# Binder side chains against a DUF3221 domain-containing protein

The target was a DUF3221 domain-containing protein from Bacteroidales.

Target sequence: MKRILLPVVCCLLLAGCSSSGNRSSKGTVVDANMNTVMIVDAAGDTLSFSTVDADRSGLDGLMIGDIVEVSYAGEYVPGIAAVKLSSAE

Starting minibinder: SEERRRRREVARELSRRLWRLYEEVRGGGADEEEYERVSNEIRRLVEEALRAIPGAEELRAELRAVEAEPDFRERLAGYFDVANEVVRRLLQ

Computed backbone of the complex, before any changes:
Amino acid sequence: MKRILLPVVCCLLLAGCSSSGNRSSKGTVVDANMNTVMIVDAAGDTLSFSTVDADRSGLDGLMIGDIVEVSYAGEYVPGIAAVKLSSAE
Amino acid sequence: SEERRRRREVARELSRRLWRLYEEVRGGGADEEEYERVSNEIRRLVEEALRAIPGAEELRAELRAVEAEPDFRERLAGYFDVANEVVRRLLQ
């Protein structure tokens, strides 16, 4: 039963994530400038974030092709403010 | 290809430098002198990177247009915009 195994794995992973209340998305950067970033995630969805107020300490530069993790508070909407950017390579 | 790898490395170095320069100015404490210092550094980096892009006359024209902007805040924003375009072009 493949479906049953996926929920168990997710629960174990969530134990670490529940401490902050933030959500995160991981993807490949397809566009970026001084104050925005767009990524494509594993599902093929394009997500866009404002980086104006983001903690950038987890990265050393940002360019197209980078694999990054973007954390944000609340439910994703296009242009939501990123809380933190980090390398996800 | 080796050319693609070299262009990607130039783009990487430029992106790192832009990232650090942006941090110097986004904190809200920078004065006009700091804006001018950062603008001058971005111009230098862009001019250096453009040597790796043959036939980049449109980007050179954009750089000259930014240099002519009299408002130092708008000029700095313009330098970042041109620099990001150079990164994109290098990665094509």
């Amino acid at each position: 039963m493949k479906r049953i195994l996926l929920p168990v794995v997710c629960c174990l992973l969530l134990a670490g994530c529940s401490s902050s209340g933030n959500r995160s998305s991981k993807g490949t950067v397809v566009d970026a400038n001084m104050n925005t970033v767009m990524i494509v995630d594993a599902a093929g969805d394009t997500l866009s974030f404002s980086t104006v107020d983001a903690d950038r300490s987890g990265l050393d530069g940002l360019m197209i092709g980078d694999i990054v993790e973007v954390s944000y508070a609340g439910e994703y909407v296009p242009g939501i403010a990123a809380v933190k950017l980090s390398s996800a390579e | 290809s080796e050319e693609r790898r070299r262009r990607r490395e130039v783009a990487r170095e430029l992106s790192r430098r832009l990232w650090r320069l942006y941090e110097e100015v986004r904190g809200g404490g920078a004065d006009e002198e700091e804006y001018e210092r950062v603008s001058n550094e971005i111009r230098r980096l862009v001019e250096e990177a453009l040597r790796a892009i043959p036939g980049a006359e449109e980007l050179r024209a954009e750089l000259r247009a930014v240099e002519a902007e009299p408002d130092f805040r708008e000029r700095l924003a313009g330098y970042f915009d041109v620099a990001n375009e150079v990164v994109r072009r290098l990665l094509q």

The structures, and the direction of every change in binding, came from computation and were not checked by experiment.

## The first helix and the loop after it

The first mutant combined A11->R and R26->E, and it was far less likely to bind, by the model. In the starting design, A11 on the binder's first helix only grazed target M63. R26, in the following loop, hydrogen-bonded to the backbone of target T51, V52 and A54 and lay against target R56, despite their shared charge. The mutant could not be placed reliably on the target. Crowding by the new arginine and the loss of the loop's hydrogen-bond donor were both possible causes, and the start remained the working design.

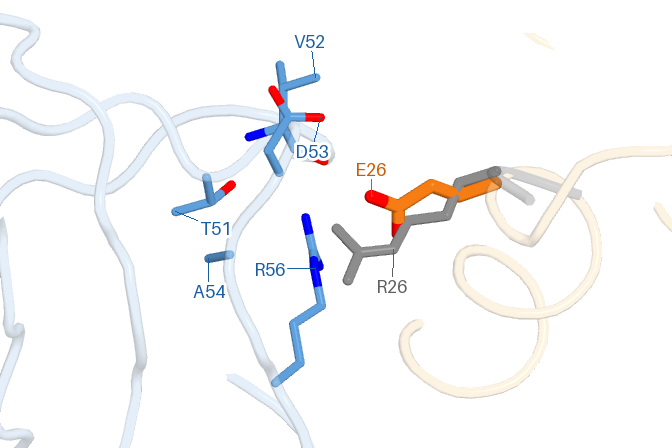
R26->E laid onto the earlier pose near target T51, V52, A54 and R56, with the old side chain gray, the new one orange and target residues blue. Only one of the repeated predictions is pictured each time, with dashes for its possible hydrogen bonds; only those that persist from model to model count as bonds in the text.

S15->I with R88->K came out far behind in the prediction. S15, on the first helix, had hydrogen-bonded to the backbone of target L62 and touched M63, while R88, on the fourth helix, had formed a salt bridge with target D31. Again no dependable complex emerged. Isoleucine is larger than serine and has no hydroxyl, so it may have fitted poorly, but its effect was not separated from that of the lysine.

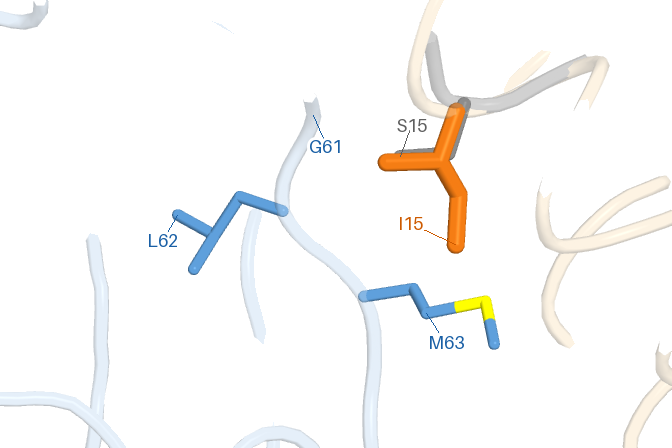
S15->I laid onto the earlier pose beside target G61, L62 and M63.

R26->K alone left the predicted affinity about unchanged and was not kept. Lysine retained the hydrogen bond to the backbone of target V52, still close to the positive R56, but gave up those to T51 and A54. Arginine's full set of bonds therefore seemed dispensable.

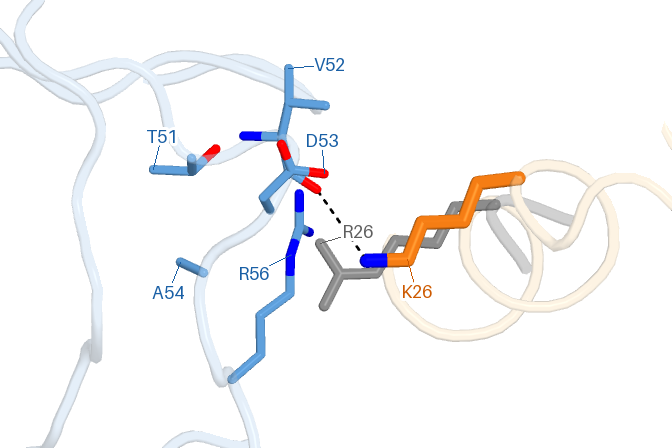
R26->K beside target T51, V52, A54 and R56.

## The fourth helix, the loop and the surroundings of target M63

Two substitutions on the fourth helix, L76->A and R88->K, were together expected to enhance affinity, and this mutant became the working design. Position 76 had no lasting contact with the target as either residue. K88 preserved the salt bridge to target D31 and also packed against I64, illustrating how lysine can offer both a charged tip and a hydrocarbon stem. That contact may have helped, although an indirect effect of A76 could not be excluded.

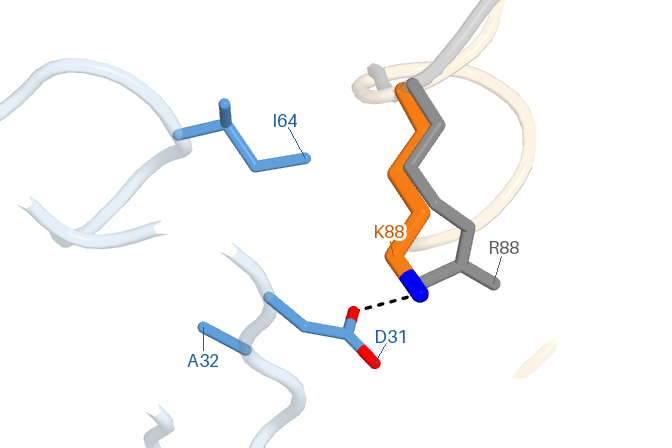
R88->K with target D31, A32 and I64.

With R26->W, the binder was less likely to bind, by the model, and the substitution was dropped. Arginine had reached the backbone of target T51, V52 and A54, whereas tryptophan made no persistent target contact. Binder W19 gained a hydrogen bond to the backbone of target L59, evidently without compensating. The rigid, bulky ring may have suited this loop site less well than a flexible chain.

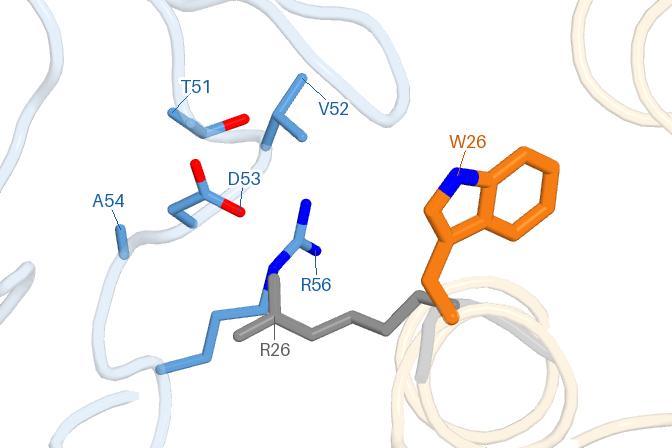
R26->W near target T51, V52, A54 and R56.

Pairing R12->M with R26->V was expected to reduce affinity sharply. R12, on the first helix, had rested on target M63 and formed a salt bridge with D66. Methionine could not supply that charge, nor could valine donate the side-chain hydrogen bonds of R26. The prediction gave no trustworthy arrangement of the two proteins, and the share due to each substitution stayed unknown.

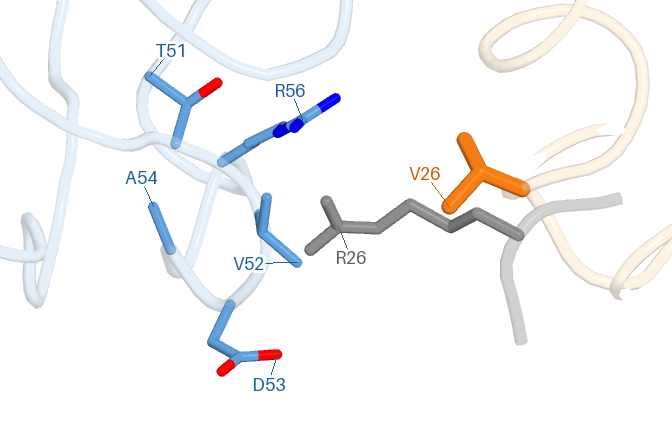
R26->V near target T51, V52, A54 and R56.

A11->I, made alone, fell far behind the working design in the prediction. Alanine had just brushed target M63, and with isoleucine no convincing binding mode was found. A larger hydrophobic group beside a methionine can look attractive, but this result, consistent with the earlier mutant carrying A11->R, suggested that position 11 had little room to spare.

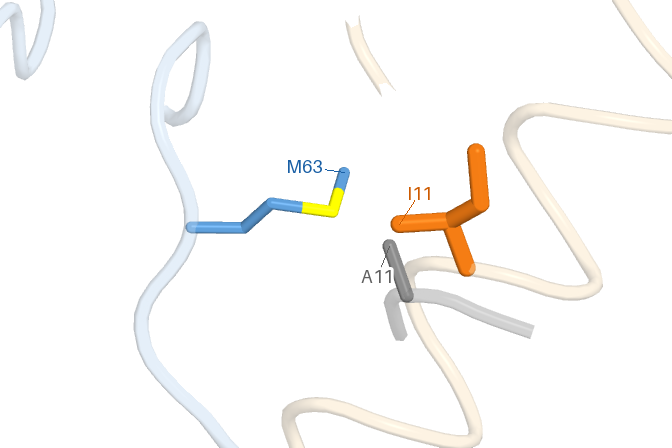
A11->I beside target M63.

The mutant carrying E23->W and K88->R was much less likely to bind, by the model. E23, on the first helix, had formed a salt bridge with target R56, and tryptophan merely packed against that residue. R88 kept both contacts of the lysine, with target D31 and I64. Elsewhere, binder L18 lost touch with target M34, and R26 lost its bond to the backbone of A54. These changes pointed more toward the tryptophan, though it was not tested alone.

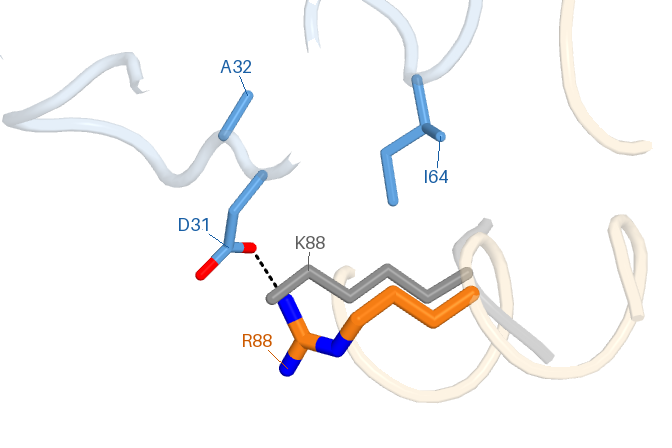
K88->R with target D31, A32 and I64.

## The fourth helix against target N33 and I64

N84->S came out ahead in the prediction and was carried forward. In the working design, N84 had hydrogen-bonded to the backbone of target A32 and packed against N33. Serine kept only the packing. The contacts did not explain the gain, although a smaller side chain may have let the helix settle more comfortably against the target strand.

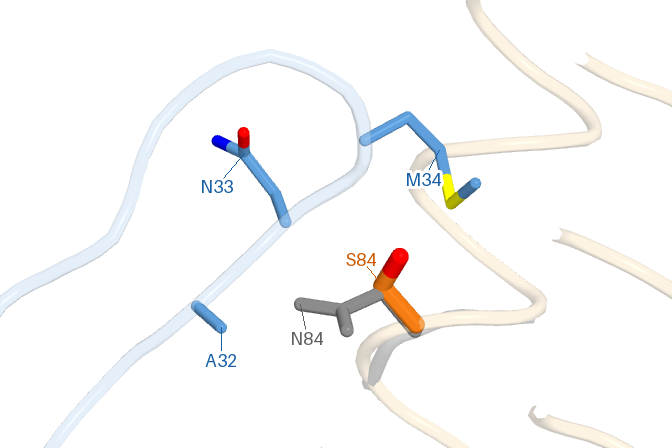
N84->S beside target A32, N33 and M34.

Next came L91->Q, which was expected to enhance affinity and joined the working design. Leucine, near the end of the fourth helix, had packed against target M63. Glutamine maintained that contact and added a hydrogen bond to the backbone of I64. The likely advantage was that its amide satisfied a polar backbone group while its methylene groups still covered the methionine.

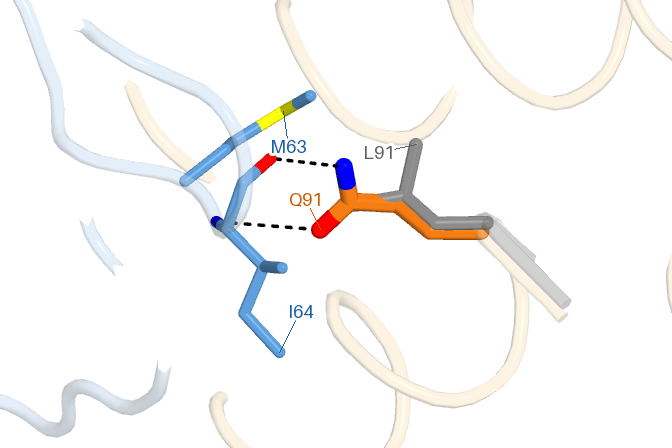
L91->Q with target M63 and I64.

## The loop and helices from target R56 to I64

R26->L came out roughly level in the prediction and was not adopted. Arginine's hydrogen bonds to the backbone of target V52 and A54 disappeared, and leucine made only glancing contact with V52 and R56. Binder E23 lost its salt bridge to R56, while Q91 gained packing on target I64. Removing a positive charge from beside R56 may have offset the losses. In any case, position 26 did not appear to need charge or hydrogen bonds.

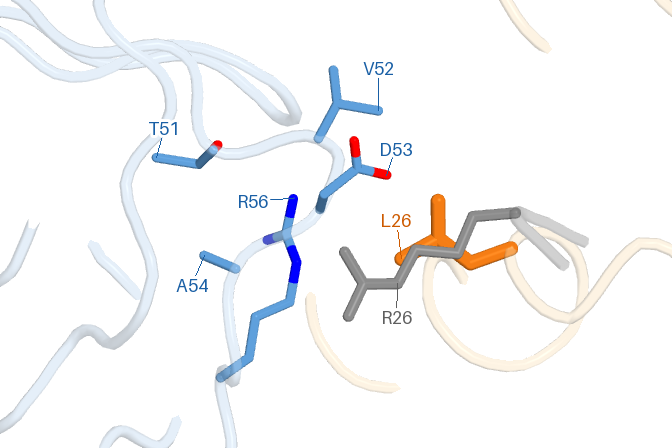
R26->L near target V52, A54 and R56.

Combining R16->Y and W19->V on the first helix made the binder far less likely to bind, by the model. R16 had packed against target D60 and formed a salt bridge with it. W19 had spread across target M34, R56, L59, G61 and L62, a surface much too broad for valine to cover. With both the charge and the large ring gone, no reliable complex was obtained, and either loss could have been responsible.

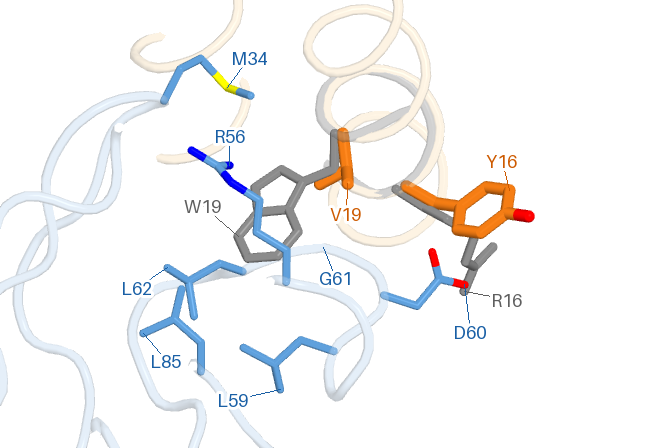
W19->V and R16->Y laid onto the earlier pose near target M34, R56, L59, D60, G61 and L62.

A large drop in affinity was expected for K88->M with Q91->E. M88 still packed on target I64 but could not pair with D31. E91 touched target M63 and I64 without the backbone hydrogen bond, perhaps because a carboxylate, unlike an amide, has no hydrogen to donate. Binder E23 also lost its salt bridge to target R56, and V87 its contact with M63. Packing alone seemed a poor replacement for the polar interactions, though the two substitutions could not be weighed separately.

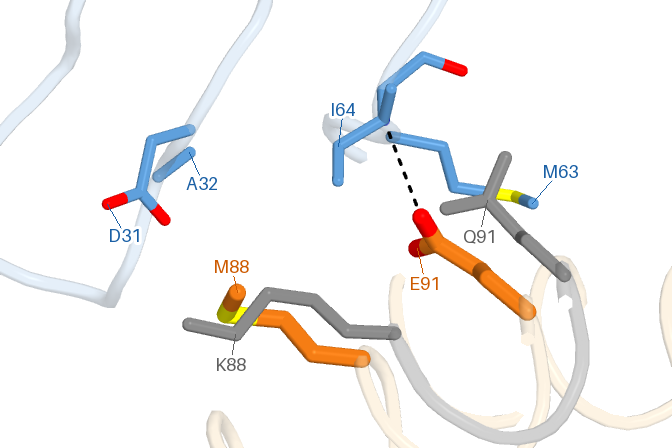
K88->M and Q91->E with target D31, A32, M63 and I64.

W19->H together with S84->H finished far behind in the prediction. H19 still touched target R56, L59 and G61 and hydrogen-bonded to the L59 backbone, but it no longer reached M34 or L62. Binder L18 also came away from M34. H84 packed on target N33, as serine had. Lost hydrophobic coverage was a plausible cause, with extra bulk at position 84 possibly contributing.

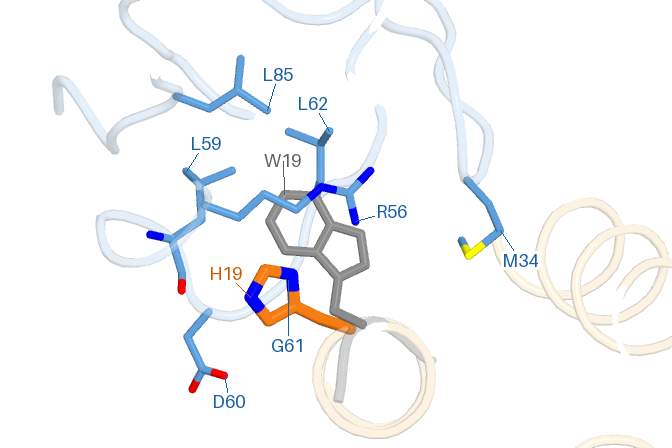
W19->H among target M34, R56, L59, G61 and L62.

On its own, R16->L was expected to reduce affinity greatly. Leucine remained against target D60 but could not form the salt bridge. Binder R12 and K88 gained hydrogen bonds to the backbone of target D60 and A32, respectively, while Y22 lost one to target N35. Leaving an aspartate beside a nonpolar group instead of a counter-charge probably outweighed the new bonds.

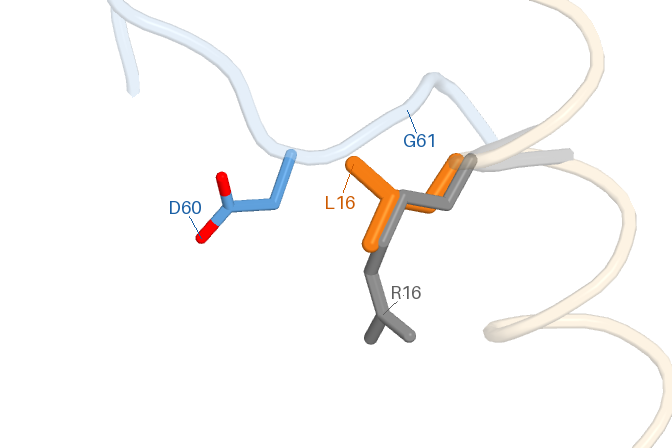
R16->L beside target D60 and G61.

## Positions along the first and fourth helices

With S15->V and A77->D, the binder was more likely to bind, by the model, and both substitutions entered the working design. Valine traded serine's hydrogen bond to the backbone of target L62 for packing against G61 and M63. Binder W19 gained contact with target D60, and Y22 lost its bond to N35. Position 77, on the fourth helix, made no sustained target contact before or after. Valine may have filled a space too tight for the isoleucine tried earlier, but each had been accompanied by another substitution, so this remained an inference.

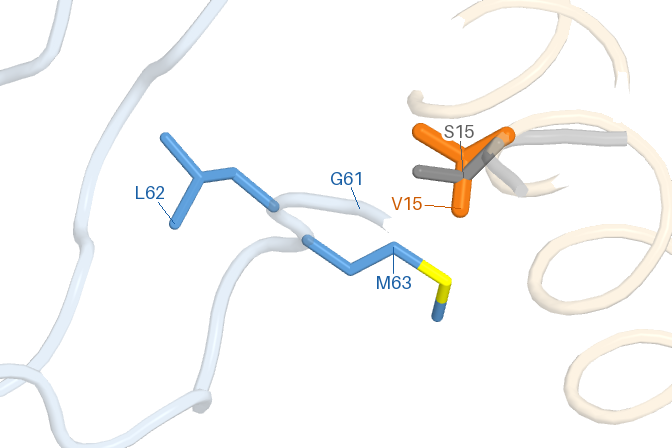
S15->V with target G61, L62 and M63.

S84->F came out behind in the prediction and was set aside. Serine had touched only target N33, whereas phenylalanine packed against A32, N33 and M34. More contact was thus no guarantee of a better design. Taken with the asparagine and histidine results, this suggested that the site preferred a small residue.

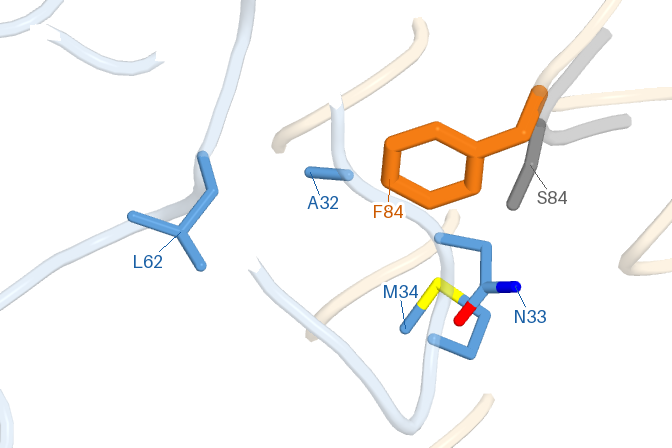
S84->F against target A32, N33 and M34.

Y79->L, on the fourth helix, was expected to make little difference to affinity and was not retained. Neither residue engaged the target consistently. Binder R26 gained a hydrogen bond to the backbone of target T51, with no evident benefit.

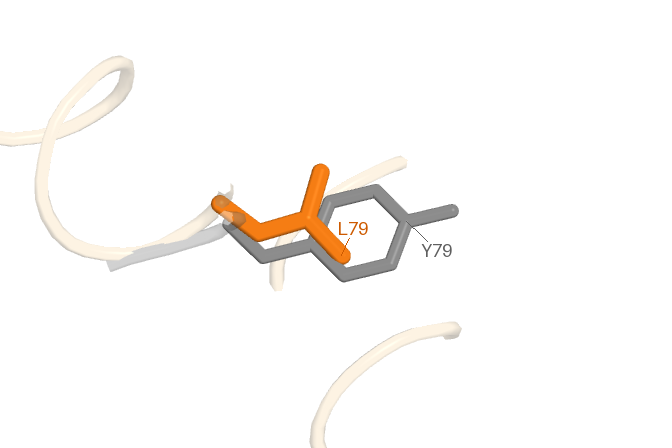
Y79->L, with no target residue close enough to be drawn.

## The interface as a whole

The best design carried S15->V, L76->A, A77->D, N84->S, R88->K and L91->Q. It came out far ahead of the start in the prediction, and its interface was modelled with confidence.

Final sequence: SEERRRRREVARELVRRLWRLYEEVRGGGADEEEYERVSNEIRRLVEEALRAIPGAEELRAELRAVEAEPDFRERADGYFDVASEVVKRLQQ

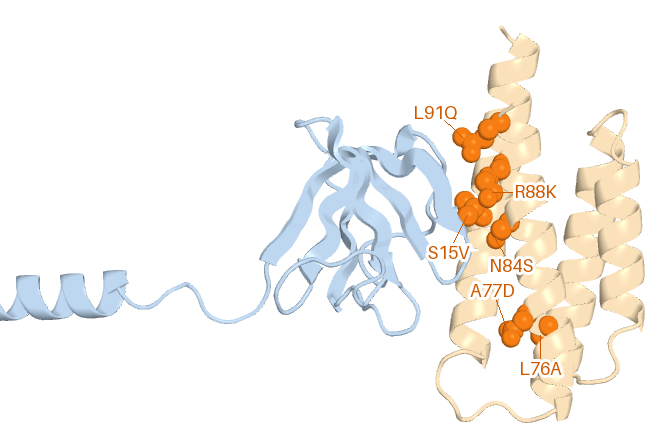
The final complex, with the target pale blue, the binder pale orange and the side chains that differ from the start as orange spheres.

The predictions favored a hydrophobic center built around a large aromatic at binder position 19, covering target M34, R56 and L59 through L62. Binder L18, Y22 and F80 also packed on M34. Target M63 was surrounded by binder R8, A11, R12, V15, V87 and Q91. Here fit appeared to matter more than size, with alanine preferred at 11 and valine present at 15 in the best design.

Around this center, the predictions favored complementary polar groups: R12 for target D66, E23 for R56, K88 for D31, and a neutral amide at 91 for the I64 backbone. Of the charged positions, arginine at 16 had the clearest support from a single substitution, although in the final model it packed against target D60 without a salt bridge. Position 84 did best with a small serine, while position 26 accepted arginine, lysine or leucine about equally.

By the model, the changes to avoid were added bulk at 11, aromatic rings at 26 or 84, and a nonpolar replacement at 16. On the weaker evidence of paired substitutions, the same held for isoleucine at 15, a smaller residue at 19, an acid at 91, and loss of charge at 12, 23 or 88.